Student: One arginine stands out at this site, wedged between another arginine and a glycine in a loop. The protein is a bacterial DUF488 domain-containing protein, and we begin with a 64-residue minibinder.

Target: MTLRVVTIGVYGFDEESFLRTLREADVELLLDVRQRRGVRGPEYAWANSRRLQAALAEAGIAYEHHPELSPTTELRRLQYAEDDRQGVGKRNRRVLAGEYARRYTAEILGSADLAPIRSALPRGAALFCVERDPEACHRSLIAERLHVQVEHLRP

Starting binder: QPYSVSPAALAGMSPSERRRALLQARNLAFDDEEERRYAEFDRRNGGSQDLDEQDEKLDDFFDN

Co-folded model of the target and the binder:
């Protein structure tokens, strides 16, 4: 069968539903593509780096951090400006700005070597970042570049 | 070198094992630095704030 990757975010999950969703999708490896791995506020503190890694280990899910696939602060600021123009915040962002998507693809994915990552993927791998909707997150751009079947896991 | 992997240990690993070991060592060092940086941020910026505004302040903080 064709290699499949899932994507998953933080917003809209709690720890229990997040782990259950990963288990039901047969995830064996979580690829964390966040630049900053701390989420402010108590509601999503379970997604902070050390807590998340401990929970994944308890669930038997391997973890890798890939900051080389994360957006730069400059790219995030471009998106913040578009969010302001649209009257939204990060938690209700629905789509990436076109400039962000073009520059992320050209600059980050253009210089990345995804071959080692692709060749090391188990049957169940998840690309992970924060945003609720995959269309508002660079995880969808990474998934597209991998040339695999993609399923977006939603809360 | 608190999170380095010794040359002898690396020599005994397959290429894929070596890759994962080096990624893990990097991850452990990055975790310690992030924990320190977030503690410092919270000390300087304590009190309730708009969470989206805090994310933007974090980006400024980490870049400086």
């Amino acid at each position: 069968m064709t290699l499949r990757v899932v994507t998953i975010g933080v917003y809209g999950f709690d720890e229990e539903s997040f782990l259950r969703t990963l288990r039901e999708a047969d995830v064996e490896l979580l690829l964390d593509v966040r630049q900053r791995r701390g989420v402010r506020g108590p509601e999503y503190a379970w997604a902070n780096s050390r807590r998340l890694q401990a929970a994944l280990a308890e669930a038997g899910i391997a973890y890798e951090h890939h900051p080389e696939l994360s957006p730069t602060t400059e790219l995030r600021r471009l998106q913040y400006a578009e969010d302001d123009r649209q009257g939204v915040g990060k938690r209700n962002r629905r789509v990436l700005a076109g400039e962000y998507a073009r520059r992320y693809t050209a600059e980050i994915l253009g210089s990345a070597d995804l071959a080692p990552i692709r060749s090391a993927l188990p049957r169940g791998a998840a690309l992970f970042c924060v945003e609720r909707d995959p269309e508002a997150c660079h995880r969808s751009l990474i998934a597209e570049r991998l040339h695999v079947q993609v399923e977006h896991l939603r809360p | 070198q608190p999170y380095s992997v010794s040359p002898a240990a690396l020599a005994g690993m397959s290429p894929s094992e070596r890759r994962r070991a080096l990624l893990q060592a990097r991850n452990l060092a990055f975790d310690d630095e992030e924990e320190r940086r977030y503690a410092e941020f919270d000390r300087r910026n304590g009190g309730s704030q708009d969470l989206d505004e805090q994310d933007e302040k974090l980006d400024d903080f980490f870049d400086n």

Tutor: That is the target's Arg37, with Arg36 and Arg40 in the same loop. The binder faces the site with its second and third helices. Every structure and effect we discuss is computed, and none is measured.

Student: Take Y38F/F62Q. Binder Tyr38 hydrogen-bonds to the backbone of target Gly38 and rests against it and Arg40, while binder Phe62 lies on Arg36. Does this hurt?

Tutor: No, the predicted interaction stays about the same, so we keep the starting design. Phe38 lies along target Arg36, Arg37 and Gly38, and Gln62 only grazes Arg36. Neither the hydroxyl at 38 nor the ring at 62 looks essential.

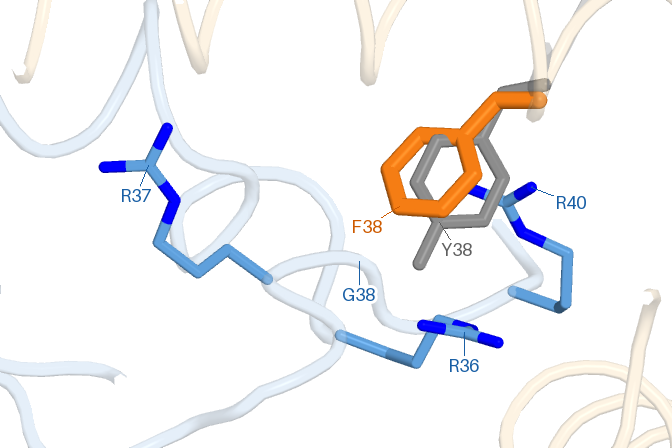
Y38F beside target Arg36, Arg37, Gly38 and Arg40, with the old side chain gray, the new one orange and the target blue. The close-ups each come from a single predicted structure, whose polar contacts are dashed; a bond that most other predictions lack is treated as absent in the text.

Student: Binder Asp59 touches target Thr73, forms a salt bridge with Arg76 and hydrogen-bonds to Tyr80. Does D59L bind more or less avidly?

Tutor: Far less avidly, by prediction, and no reliable bound structure emerges. Leucine can make neither polar bond, which probably explains it.

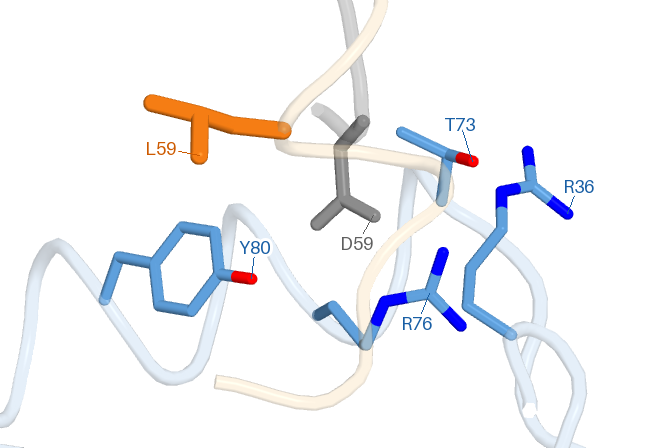
D59L overlaid on the earlier pose, near target Arg36, Thr73, Arg76 and Tyr80.

Student: Binder Arg26 lies against target Pro67 and pairs with Glu68. How does R26K fare?

Tutor: It fares worse in the prediction. Lys26 holds no lasting contact, and neighboring binder Asn27 and Phe30 lose theirs. Positive charge alone seems insufficient without arginine's reach and broad, flat tip.

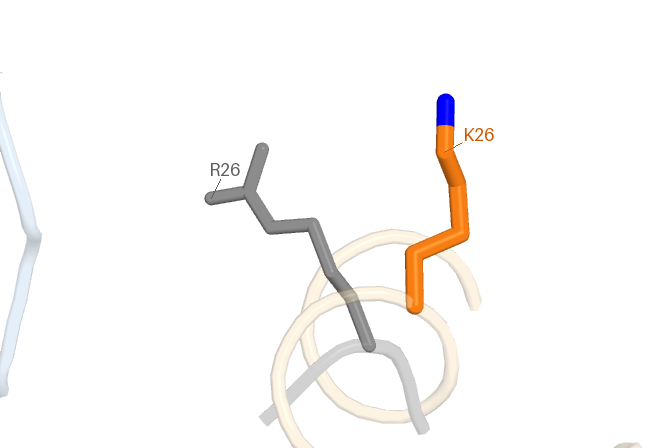
R26K, with the old binder overlaid on the new pose and no target residue close enough to draw.

Student: Does R26D, replacing that same arginine, improve or worsen binding?

Tutor: It is predicted to worsen it. Asp26 also finds no stable partner, presumably being too short for target Pro67 and sharing the charge of Glu68. Arg26 stays.

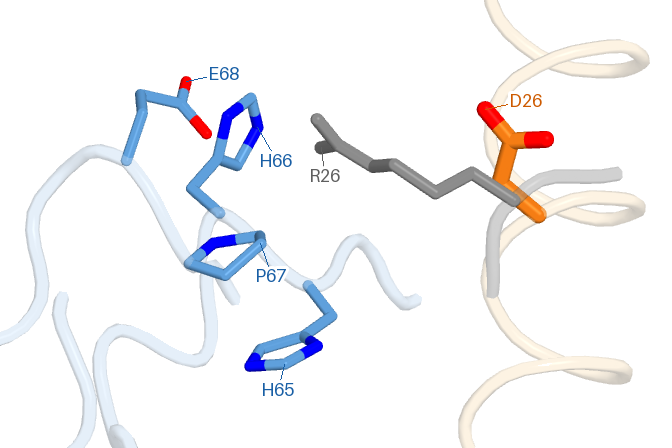
R26D near target His65, His66, Pro67 and Glu68.

Student: Is D59Y likely to hurt, given the aspartate's bonds to target Arg76 and Tyr80?

Tutor: Yes, it is expected to hurt badly, and the binder cannot be placed with confidence. Tyrosine can hydrogen-bond, but it is bulky and uncharged, so this spot seems to need the acid.

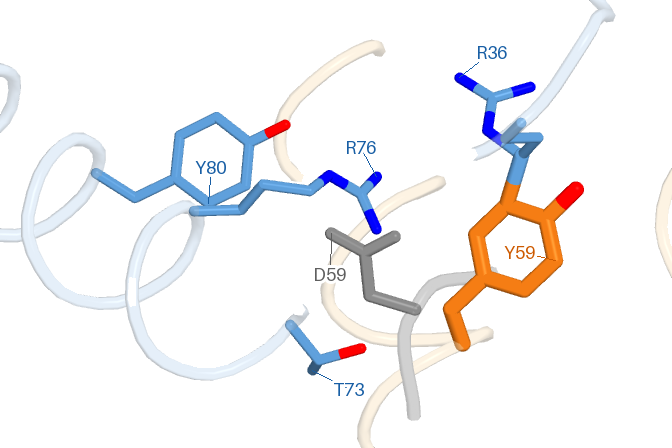
D59Y near target Arg36, Thr73, Arg76 and Tyr80.

Student: Binder Asn27 hydrogen-bonds to target Arg37 and Gln53. Is N27T more or less avid?

Tutor: About equally avid in the model, so it is not adopted. Thr27 merely brushes target Arg37, Gln53, Tyr63 and His65, suggesting that those hydrogen bonds are dispensable.

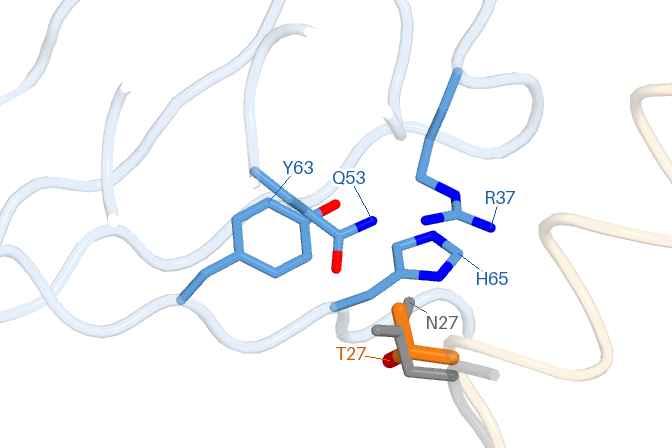
N27T among target Arg37, Gln53, Tyr63 and His65.

Student: Binder Asp42 forms a salt bridge with target Arg40, and binder Asp60 with Arg77. How does D42Y/D60W fare?

Tutor: Its predicted binding is far worse, with no trustworthy pose. Trading two charge pairs for bulky rings is the likely cause, though we cannot divide the blame.

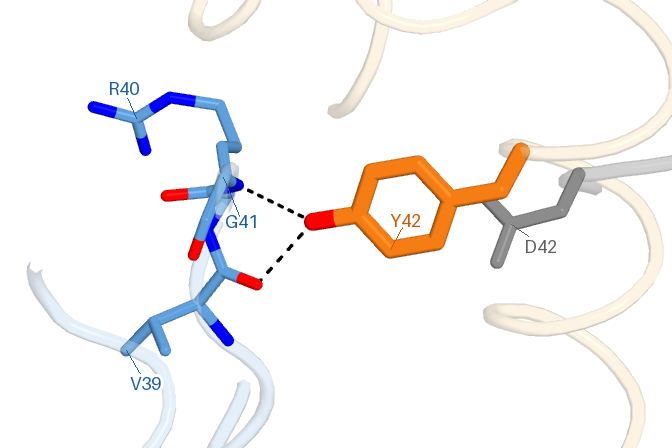
D42Y near target Val39, Arg40 and Gly41.

Student: What does N27G do to binding? It removes the side chain bonded to target Arg37 and Gln53.

Tutor: It worsens predicted binding greatly, leaving the placement uncertain. Since threonine is tolerated, lost hydrogen bonds are an unlikely explanation. Glycine may instead loosen the second helix or leave a gap.

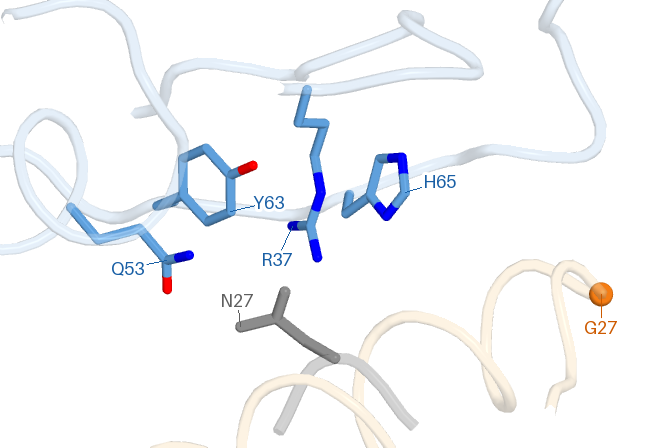
N27G overlaid on the earlier pose, near target Arg37, Gln53, Tyr63 and His65.

Student: Binder Glu34 holds target Arg37 by both a salt bridge and a backbone hydrogen bond. Would E34K hurt?

Tutor: Yes, severely, according to the prediction, which finds no convincing complex. Lysine probably loses both bonds and repels the arginine. The starting design is still the best design so far.

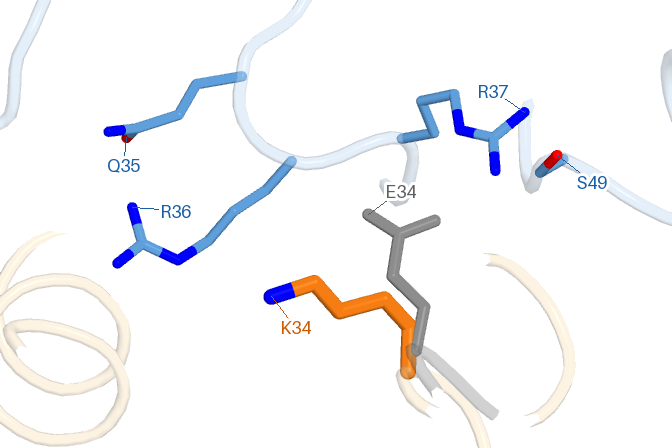
E34K near target Gln35, Arg36, Arg37 and Ser49.

Student: Binder Tyr3 sits in a loop with no lasting target contact. How avidly does Y3H bind?

Tutor: More avidly, the model says, making it the best design so far. His3 has no lasting contact either. Binder Leu23 now meets target Glu64, but it also does so in mutants that gain nothing, so the contacts do not explain this result.

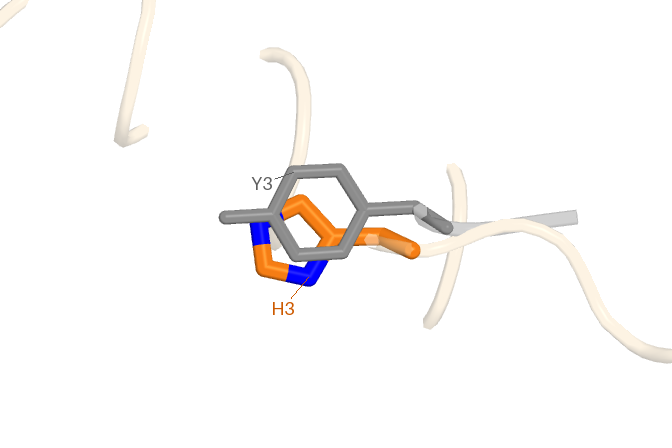
Y3H, with no target residue close enough to draw.

Student: With His3 in place, binder Tyr38 hydrogen-bonds to target Arg36 and the Gly38 backbone, and leans on Gly38 and Arg40. How does Y38E fare?

Tutor: It fares better in the prediction and is carried forward. Glu38 forms a salt bridge with target Arg40. Binder Asp52 and Asp55 gain bridges to Arg91 and Arg36, although Asp59 loses its bridge to Arg76. An acid seems to suit this positive loop better than a ring.

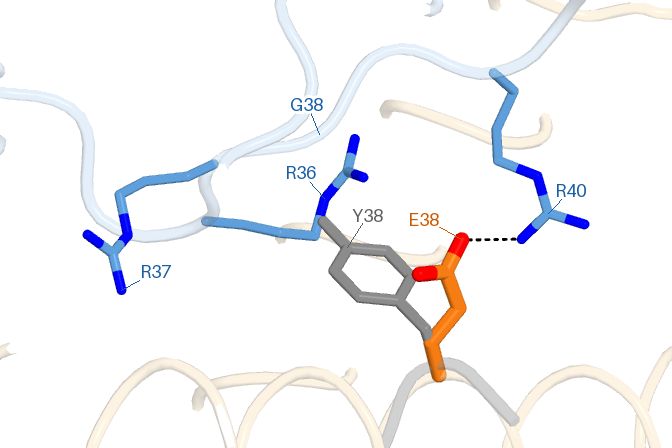
Y38E beside target Arg36, Arg37, Gly38 and Arg40.

Student: Binder Glu56 rests on target Tyr80. Does E56R improve or worsen things?

Tutor: Neither; it looks neutral in the model, and Glu56 stays. Arg56 keeps the Tyr80 contact and adds a salt bridge to target Asp84. An extra charge pair need not pay, perhaps because water competes for it.

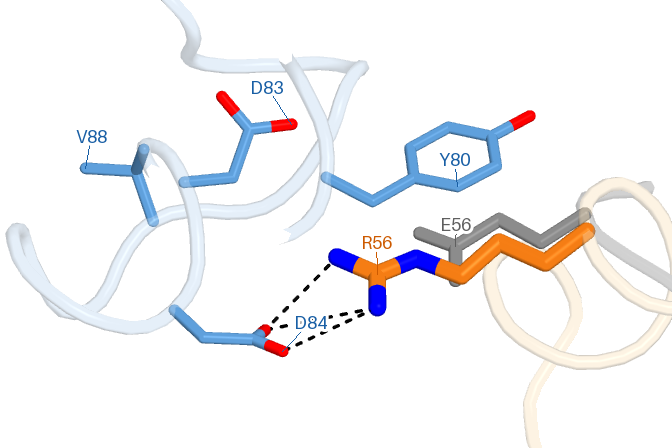
E56R near target Tyr80, Asp83, Asp84 and Val88.

Student: Binder Phe41 just skims target Arg40. Binder Asp59 now pairs with Arg36 and Lys90, and meets Arg76 through packing and a backbone hydrogen bond. Is F41M/D59A likely to hurt?

Tutor: Yes, predicted binding falls sharply, and no dependable pose remains. The other swaps at 59 make the lost acid the main suspect, but Met41 may contribute.

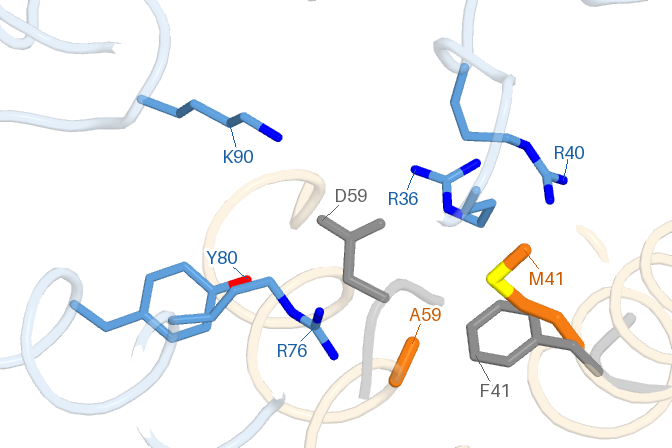
D59A and F41M overlaid on the earlier pose, near target Arg36, Arg40, Arg76, Tyr80 and Lys90.

Student: Binder Glu38 pairs with target Arg40, and binder Leu58 nestles against Arg36 and Arg40. Is E38Y/L58R more or less avid?

Tutor: Far less avid, as computed, with its position unresolved. Restoring Tyr38 alone only returns us to the Y3H design, which has a bound pose. That points to Arg58, probably repelled by the two target arginines.

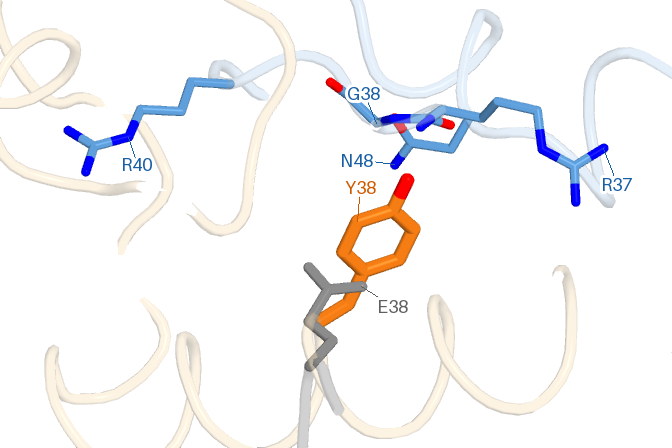
E38Y near target Arg37, Gly38, Arg40 and Asn48.

Student: Binder Leu51 lies on target Arg40 and Gly41, while binder Asn64, at the chain's end, has no regular partner. How does L51P/N64Q fare?

Tutor: It is predicted to fare better and becomes the best design so far. Pro51 keeps the same contacts, Gln64 remains free, and binder Glu38 gains a bridge to target Arg36. Proline might steady the beginning of the third helix, but neither swap can be credited alone.

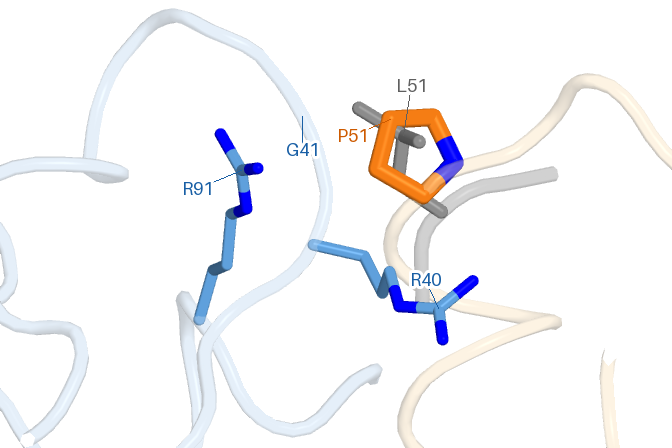
L51P near target Arg40, Gly41 and Arg91.

Student: Binder Asp55 forms a salt bridge with target Arg36, makes hydrogen bonds involving backbone with Arg36 and Arg40, and touches Val39 and Arg40. Does D55R improve or worsen binding?

Tutor: It greatly worsens predicted binding. Arg55 abandons the loop for target Tyr80 and Asp84, and binder Pro51 and Asp59 each lose a contact. Its new salt bridge apparently cannot replace the aspartate's network.

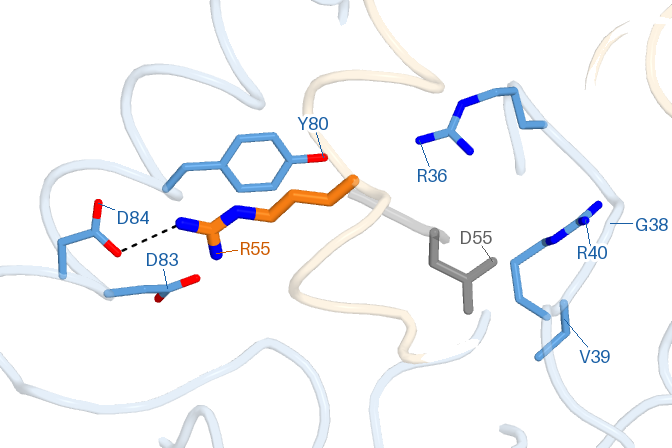
D55R near target Arg36, Val39, Arg40, Tyr80 and Asp84.

Student: Binder Phe30 covers target His65 and Pro67, and binder Asp63 touches and hydrogen-bonds to Thr73. Does F30M/D63E hurt?

Tutor: No, the predicted interaction is about unchanged, so it is not kept. Both new residues preserve those contacts, and Glu63 adds a bridge to target Arg76. Similar chemistry seems to serve equally well.

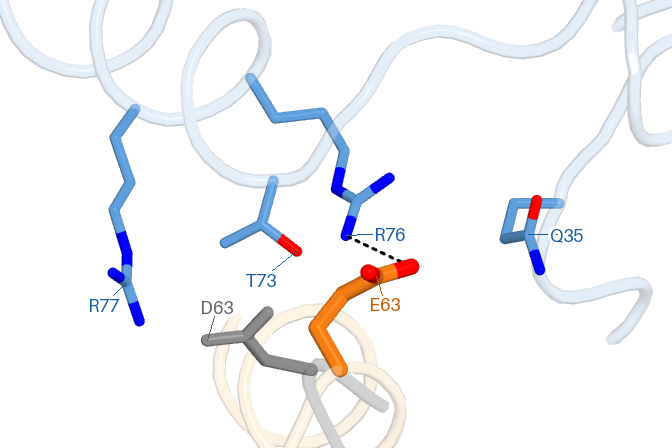
D63E near target Gln35, Thr73, Arg76 and Arg77.

Student: Which design is best overall?

Tutor: The one carrying Y3H/Y38E/L51P/N64Q. Its predicted binding is far better than the starting design's, and its interface is modelled with confidence.

Final binder: QPHSVSPAALAGMSPSERRRALLQARNLAFDDEEERREAEFDRRNGGSQDPDEQDEKLDDFFDQ

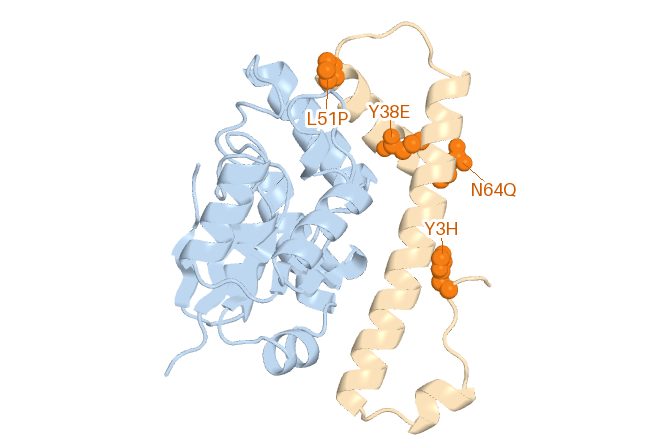
The final complex, with the target pale blue, the binder pale orange and the changed side chains as orange spheres.

Student: So what does this target want from a binder?

Tutor: The predictions favor acids facing its arginines: binder Glu34 at target Arg37, Glu38 at Arg36 and Arg40, Asp55 along that loop, and Asp59 by Arg36, Arg76 and Lys90. Binder Asp42 and Asp60 are supported only as a pair, and the bridges from Asp31, Asp32 and Glu35 are untested. Near target Pro67 and Glu68 the preference reverses, favoring binder Arg26 over both lysine and aspartate.

The models also favor keeping binder Leu58 against the arginine loop, and accept asparagine or threonine at 27 and phenylalanine or methionine at 30. They argue against glycine at 27, uncharged replacements for Asp59, and positive side chains at 34, 55 and probably 58.